Scientist: The target is a Spore coat protein U domain-containing protein from Acinetobacter, with this sequence: MKILIKTAVFTAVLLGSGLTQAATTTASIPMGVEVPKSCTFSNVSTGIVVPEDGTKATGAFTLMCNTGSFWVEYTANSSANGSTYLTSANGTKLKTNMNVAPITGYTVPFNGFYQHGFIGFYGIPVNAFFEVGLQSPITATTEAGVYTDTLNMNVTY

The starting design is a 65-residue minibinder: GLVSDPEGKQFFEYQLYQLALRSEEEVEETIRRAMRDAKTDAQRRFVRAAARKVRALRRELRAAQ

The two are predicted to dock like this:
């Protein structure tokens, strides 16, 4: 009885020895990077000199975002009641005629406020353009002064 | 003259038509990325509306060929 048990144990030990594999030890090092959402302006016009004769001048921005969609709002600081102006320190105003092109080939009138979304421009530069001119040319009776406005582009992403 | 577009609706349709001309893989990836990155309910509604319109335009374009 004990001899048969010892033989069976010996056979099981041999089978166990042939079936056991070397112990394994595992360690893991997780790796990663976070890329934050971003929108970047480039090629921004330093200024627009508006011609005295009422012809239009152009300003430009380039915008690129790493998001699948983003929203843009355009505003002019010197705007009221659907009109845009260049304004002097004395409060004298020169009415302007403005257009905005959110991309090349698509232009709309700009009355001091415009907003829209972008979709399908993930990592693609968007070139926006403004056109601005005086509604009436400067004359000899135009009040002396520096007439200004500021165009703002606000992006939500 | 130029046509007023105060809410960007015409520009939205122009963009969707341009997107509809791309491959199905590019369109679906664009929609997926846009939905993933949308922060507000308004942005999510915008992306869902865009997806429906683009898919409809693509069906029309295929039927015309």
């Amino acid at each position: 009885m004990k001899i048969l048990i010892k033989t069976a144990v010996f056979t099981a030990v041999l089978l166990g020895s042939g079936l056991t594999q070397a112990a394994t030890t595992t360690a893991s090092i997780p790796m990663g990077v976070e890329v934050p959402k971003s929108c970047t302006f480039s090629n921004v016009s330093t200024g627009i000199v508006v011609p005295e004769d009422g012809t239009k001048a152009t300003g430009a921005f380039t915008l690129m975002c790493n998001t699948g969609s983003f929203w843009v709002e355009y505003t002019a600081n010197s705007s009221a009641n659907g009109s845009t102006y260049l304004t002097s320190a004395n409060g004298t105003k020169l009415k302007t005629n403005m257009n905005v092109a959110p991309i090349t080939g698509y232009t709309v009138p700009f009355n001091g406020f415009y907003q829209h979304g972008f979709i399908g421009f993930y990592g693609i530069p968007v070139n926006a353009f403004f056109e601005v001119g005086l509604q009436s040319p400067i004359t000899a009776t135009t009040e002396a002064g520096v007439y200004t406005d500021t165009l703002n582009m606000n992006v939500t992403y | 003259g130029l046509v007023s577009d105060p809410e960007g609706k015409q520009f939205f349709e122009y963009q969707l038509y341009q997107l509809a001309l791309r491959s199905e893989e590019e369109v679906e990836e664009t929609i997926r990325r846009a939905m993933r990155d949308a922060k507000t309910d308004a942005q999510r509604r915008f992306v869902r509306a865009a997806a429906r319109k683009v898919r409809a335009l693509r069906r029309e374009l295929r039927a015309a060929q």

Where do they meet?

Colleague: The structures and binding effects here are all computed, and none is an experimental measurement. The binder sets three helices against the target's strands and adjoining loops. On helix 1, F11 and Y14 cover a hydrophobic patch around target I103 and Y106, while Q15 hydrogen-bonds to the target backbone at G117 and I119. Helix 2 brings R33, A34 and D37 to the area around target G68, I119 and Y122. In the following loop, K39 reaches target Y157, and on helix 3, F46 lies against target W71 and G117.

Scientist: Call the best design so far the parent. What happens with the binder replacements F11V and V47H?

Colleague: That variant is a poorer predicted binder. F11 fits among target P102, I103, Y106, H116 and F118, while V47 on helix 3 only grazes target S69 and I119. The variant cannot be placed reliably, so its contacts are unknown. Valine may be too short to fill the patch, though the histidine could also be responsible.

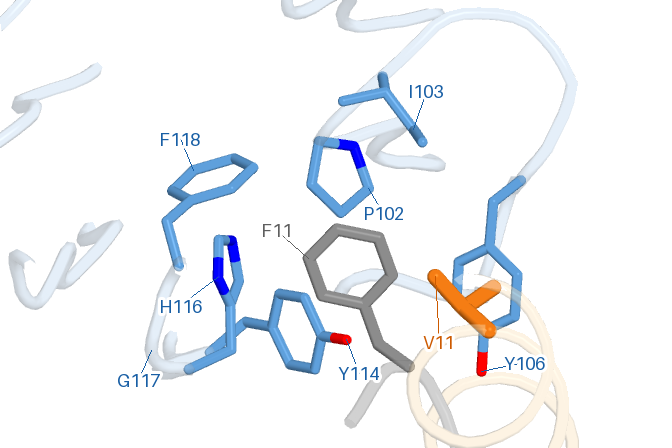
Binder F11V near target P102, I103, Y106, H116 and F118, with the old side chain gray, the new one orange and target residues blue. The close-ups each come from a single predicted structure, whose polar contacts are dashed; a bond that most other predictions lack is treated as absent in the text.

Scientist: What about Y14W with V47Y?

Colleague: They are predicted to be harmless but bring no gain, so the parent stays. W14 loses the tyrosine's contacts with target I103 and Y106, whereas Y47 rests on target S69 and I119 and hydrogen-bonds to the backbone of F70. The binder also shifts, bringing its L19 and T30 onto target I119 and loosening its L2. Gains and losses may cancel.

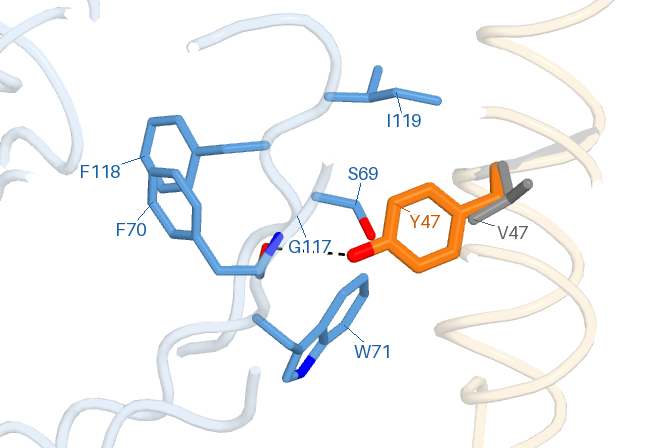
Binder V47Y beside target S69, F70 and I119.

Scientist: And F11Y together with A50Q?

Colleague: This pair is predicted to destabilize the complex. Tyrosine adds a hydroxyl to a ring in largely hydrophobic surroundings, and glutamine adds polar bulk where A50, on helix 3, just brushes target I119. Either could be awkward to bury, but there is no dependable structure to show it.

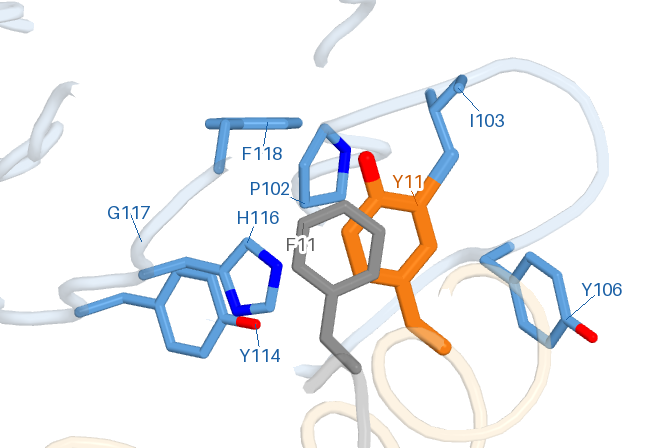
Binder F11Y among target P102, I103, Y106, H116 and F118.

Scientist: How do D37E and F46E fare?

Colleague: They are predicted to diminish binding. Binder D37 sits against target K37 and T67 and hydrogen-bonds to the backbone of G68. Glutamate keeps that charge but may overreach, while at position 46 it puts a charge where a ring covered target W71. The new contacts are uncertain, so both explanations are inferences.

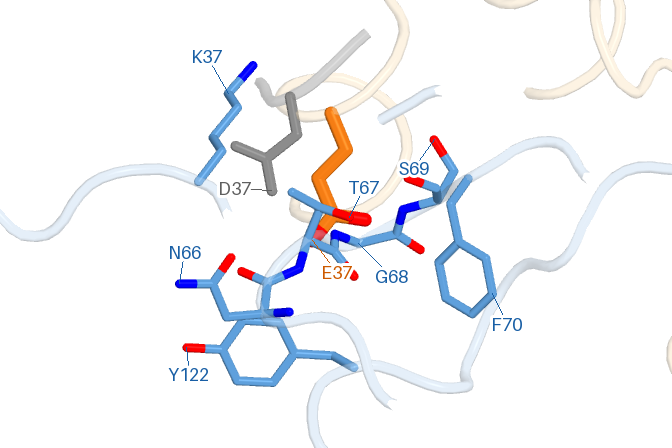
Binder D37E near target K37, T67 and G68.

Scientist: Suppose the replacements are Q15I and R22W.

Colleague: The result is a poorer predicted binder, with no clear placement. Isoleucine's side chain cannot make Q15's hydrogen bonds to the backbone of target G117 and I119, which is a plausible cost. R22, in a binder loop, makes only glancing contact with target G120, though a bulky tryptophan there could matter too.

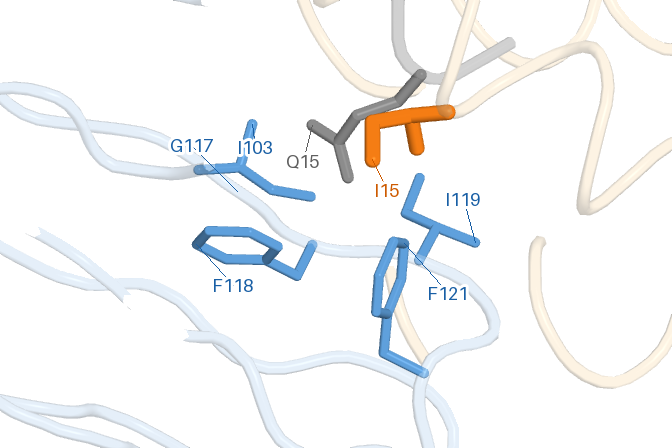
Binder Q15I beside target G117, F118 and I119.

Scientist: What do R33L and A34R do on helix 2?

Colleague: Together they are predicted to be harmful. In the parent, R33 leans on target Y122, and A34 tucks against target G68 and I119. How the variant docks is unresolved, but an arginine probably needs more room than that close approach allows.

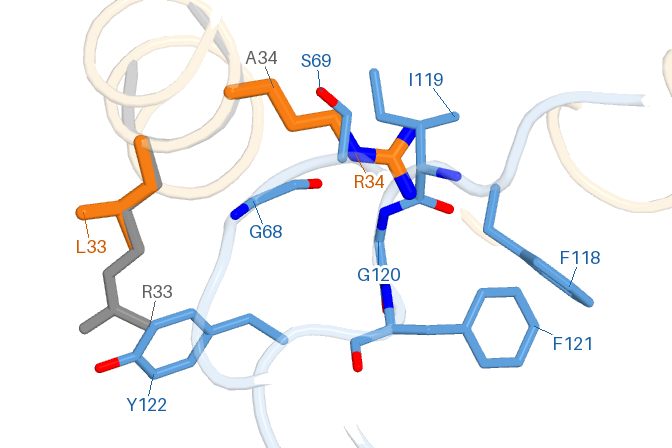
Binder R33L and A34R near target G68, I119 and Y122.

Scientist: How about Y14V and F46I?

Colleague: Binding is predicted to diminish. Both trade an aromatic ring for a smaller, beta-branched side chain, which may cover less of target I103 and Y106 from position 14, or of target W71 from position 46. Such residues also tend to suit helices less well. No trustworthy arrangement emerges to separate these possibilities.

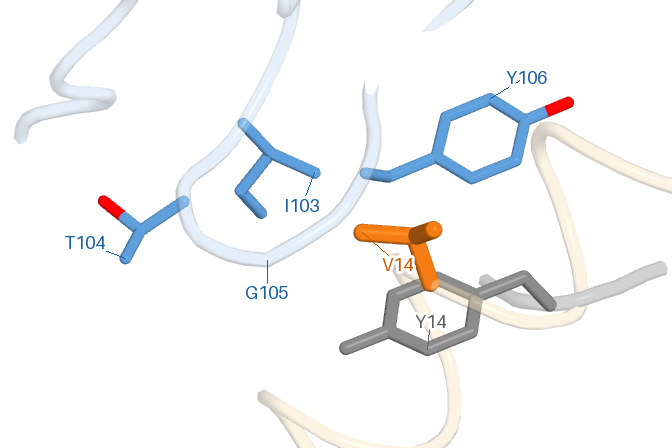
Binder Y14V beside target I103 and Y106.

Scientist: What comes of K9E and Q10K on helix 1?

Colleague: This variant is a better predicted binder and becomes the parent. Position 9 has no lasting target contact before or after, and position 10 only skims target Y106 in both. Binder D5 even loses its packing against target Y114. The contacts don't explain the gain, though the rearranged charges might suit the helix.

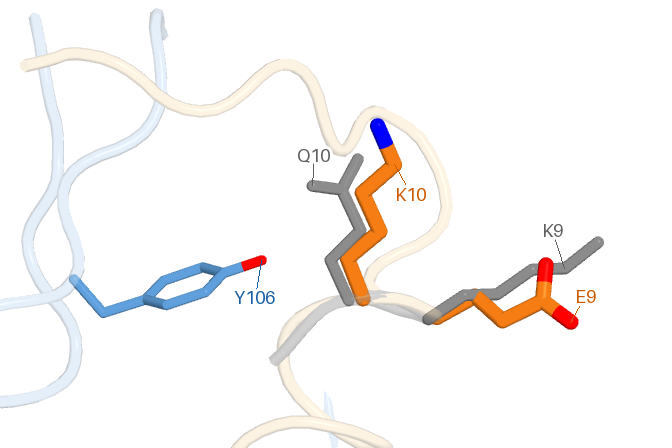
Binder K9E and Q10K with target Y106.

Scientist: On that parent, what about Y14G and Q15G?

Colleague: They are predicted to destabilize the complex, and its geometry becomes uncertain. The glycines remove both the ring lying on target I103 and Y106 and the amide bonded to the backbone of target G117 and I119. Adjacent glycines may also loosen helix 1.

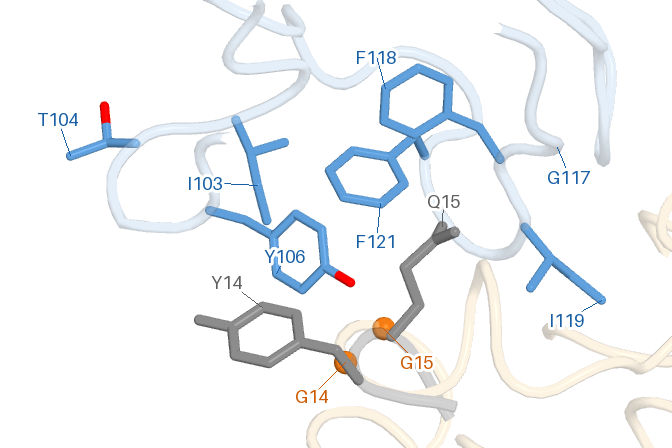
Binder Y14G and Q15G near target I103, Y106, G117 and I119.

Scientist: And L16V with K39M?

Colleague: These are predicted to boost binding greatly, and both are carried forward. In the parent, binder K39 lies against target K37, putting like charges together. M39 instead nestles against target T156 and Y157, so relieved repulsion and hydrophobic packing are a plausible explanation. However, V16 on helix 1 gives up a faint contact with target I119, and other contacts change too. Binder L19 meets target I119, binder K10 settles on target Y106, and binder D5 makes a backbone hydrogen bond with target T107, while binder L2 loses contacts. Methionine cannot take sole credit.

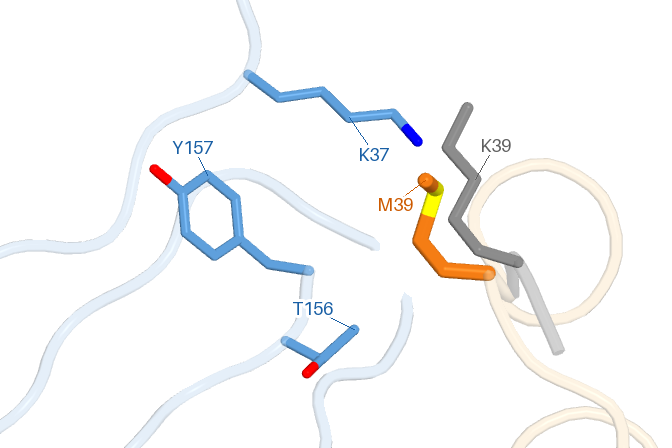
Binder K39M beside target K37, T156 and Y157.

Scientist: What is the effect of Y14H and R33K?

Colleague: Predicted binding is about unchanged, so the parent stays. H14 keeps the packing against target I103 and Y106 and adds a hydrogen bond to Y106. K33 still reaches target Y122 but no longer G68. Elsewhere, binder E7 finds target V108, and binder D5 loses its bond to target T107. It looks like an even exchange.

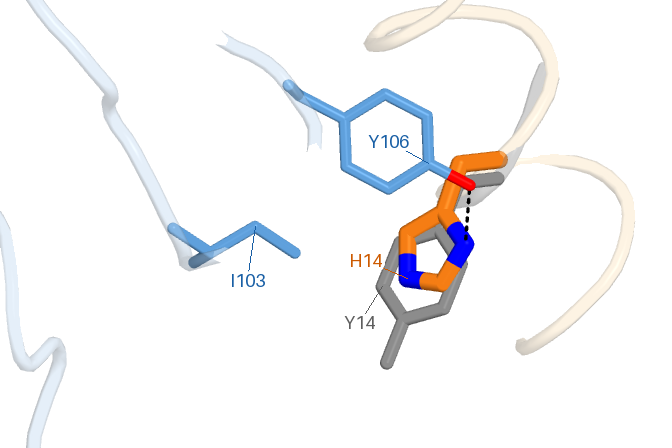
Binder Y14H beside target I103 and Y106.

Scientist: What if Y14H comes with F11L?

Colleague: That gives a better predicted binder, which becomes the parent. L11 keeps the contacts with target P102, I103 and Y106, and touches H116 where the parent's phenylalanine touched F118. H14 lies against target Y106 and hydrogen-bonds to it, but leaves I103. Binder D5 moves its hydrogen bond from target T107 to Y114, and binder E7 meets target V108. Since histidine brought no net gain alongside R33K, leucine's fit may be the difference, but neither replacement appears alone.

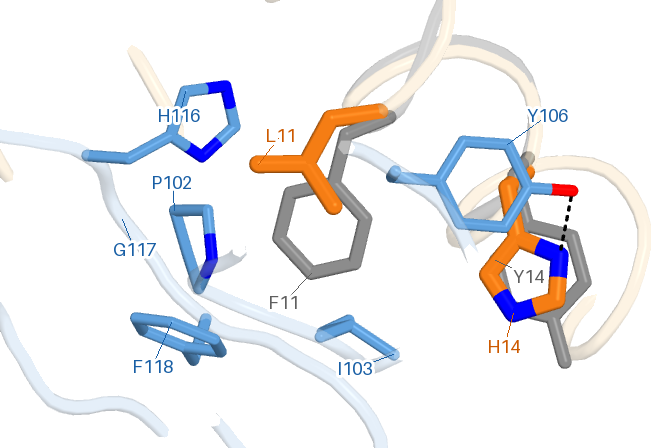
Binder F11L and Y14H near target P102, I103, Y106 and H116.

Scientist: How does the variant with A34N and A50Y compare?

Colleague: It is a far poorer predicted binder. In this parent both alanines press against target I119, and the backbone of A34 hydrogen-bonds to target S69. Larger side chains may hold helices 2 and 3 away from that surface, although the variant's position is too uncertain to confirm it.

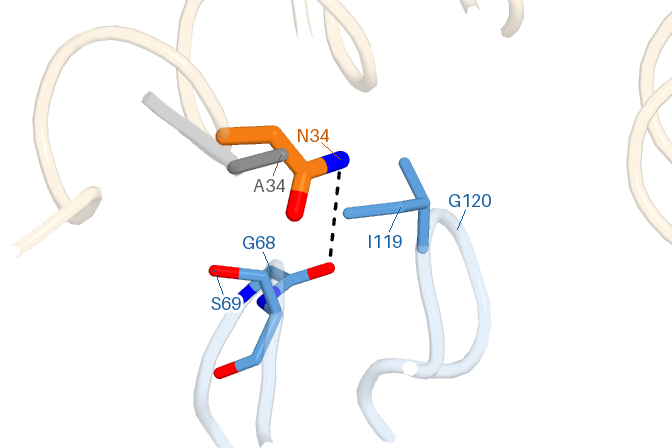
Binder A34N near target G68, S69 and I119.

Scientist: And A34G with F46A?

Colleague: They are predicted to be very harmful, leaving no well-defined complex. F46 now spans target W71, G117, F118 and I119, a surface alanine could hardly cover. Glycine at 34 removes the methyl group facing target I119 and may weaken the helix. Either loss could account for the result.

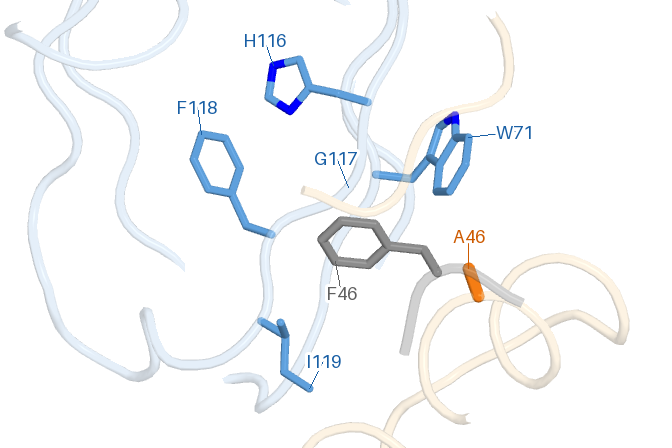
Binder F46A beside target W71, G117, F118 and I119.

Scientist: What about A42S and F46Y on helix 3?

Colleague: This pair is predicted to diminish binding sharply. S42 loses the alanine's contact with target W71. Y46 stays on target W71 and G117 and hydrogen-bonds to the G117 backbone, but lets go of F118 and I119. Binder D5 and G8 also lose hydrogen bonds to target Y114 and H116, respectively. New contacts from binder L2 to target W71 and binder H14 to target I103 apparently cannot compensate, which suggests this face of helix 3 is best kept nonpolar.

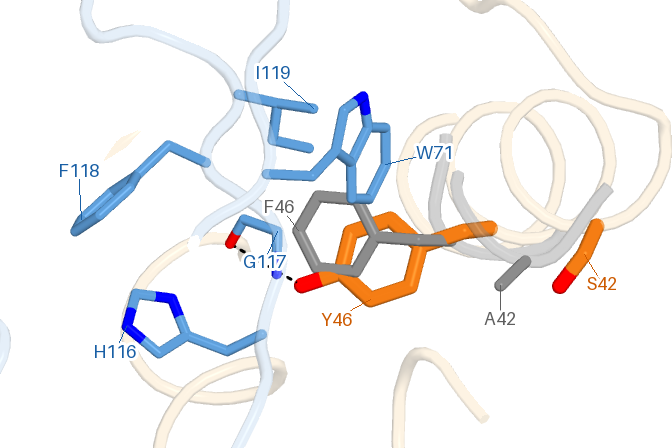
Binder A42S and F46Y near target W71, G117, F118 and I119.

Scientist: Suppose we take A34L and A42R.

Colleague: They are predicted to destabilize the complex severely. A34 sits close to target S69 and I119, and A42 close to target W71. Leucine is hydrophobic but may simply be too large, and arginine brings both bulk and charge. With no reliable view of the new contacts, crowding remains an inference.

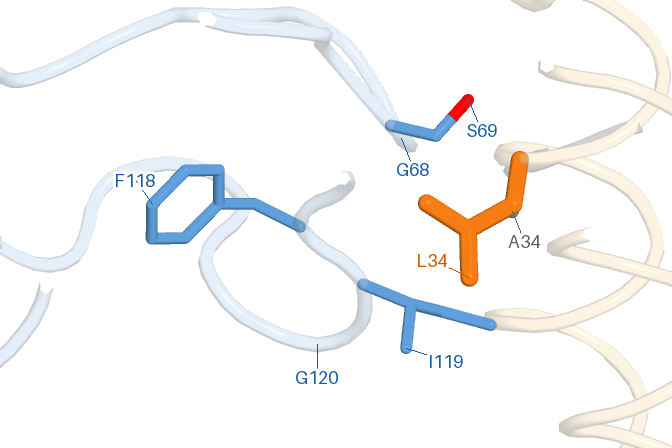
Binder A34L near target G68, S69 and I119.

Scientist: What happens with T30E and V47A?

Colleague: The variant is a poorer predicted binder. T30, on helix 2, only brushes target I119 and G120, whereas E30 rests on G120. A47 loses the valine's light touch on target S69 and I119. Binder Q43 gains a hydrogen bond to the backbone of target T156, but binder G8 and A34 lose theirs to target H116 and S69, and binder D5 stops packing against target Y114. These marginal positions may affect how the whole binder sits.

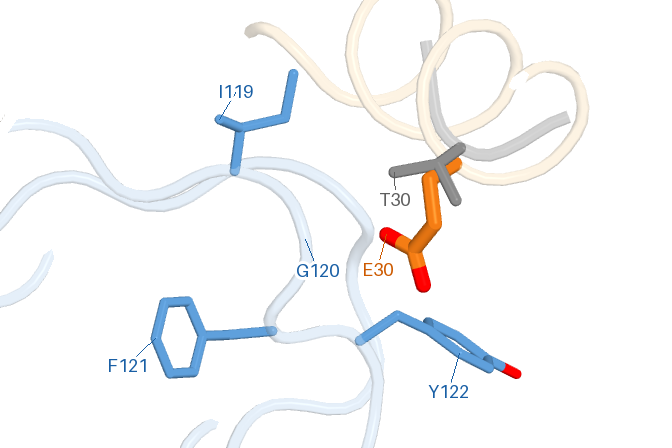
Binder T30E beside target I119 and G120.

Scientist: And A34Q with F46R?

Colleague: Binding is predicted to diminish greatly, so the parent stays. Glutamine puts a long polar side chain where alanine fits against target I119, and arginine puts a charge where phenylalanine covers target W71 and F118. Both seem ill suited, though no credible placement is available to show which matters more.

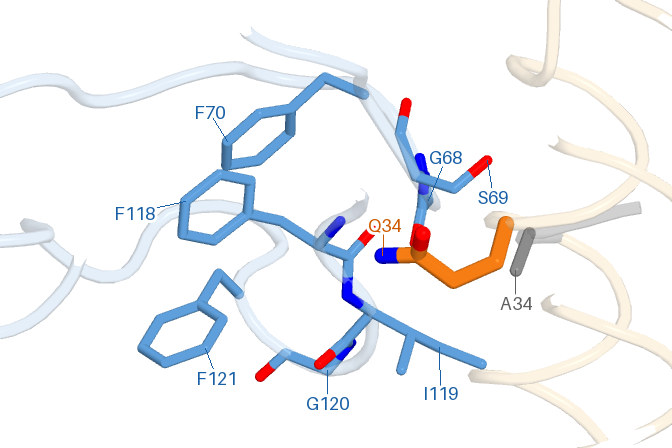
Binder A34Q near target G68, S69 and I119.

Scientist: Which design is best overall?

Colleague: The one carrying K9E, Q10K, F11L, Y14H, L16V and K39M. It is a far better predicted binder than the start, and its interface is modelled with confidence. Its sequence is: GLVSDPEGEKLFEHQVYQLALRSEEEVEETIRRAMRDAMTDAQRRFVRAAARKVRALRRELRAAQ

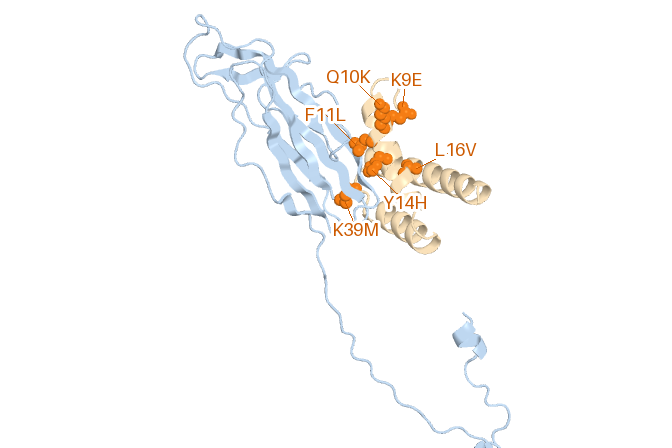
The whole final complex, with the target pale blue, the binder pale orange and side chains that differ from the start as orange spheres.

Scientist: So what does this target want from a binder?

Colleague: The replacements come in pairs, so lessons about single positions are tentative. On helix 1, the predictions favor leucine at 11 against target P102, I103 and Y106, a ring such as histidine at 14 beside target Y106, and glutamine at 15 to bond with the backbone of target G117 and I119. Near target K37, they favor keeping the binder's acidic D37 and using an uncharged methionine at 39, which can reach target T156 and Y157.

Where the helices approach target I119 and W71, they favor alanines at binder positions 34, 42 and 50, with phenylalanine at 46 supplying broad hydrophobic cover. Every variant that changes 34 or 46 is a poorer predicted binder. The things to avoid appear to be bulk at those alanines, polar or smaller side chains at 46, glycine in the contacting helices, and a positive charge beside target K37.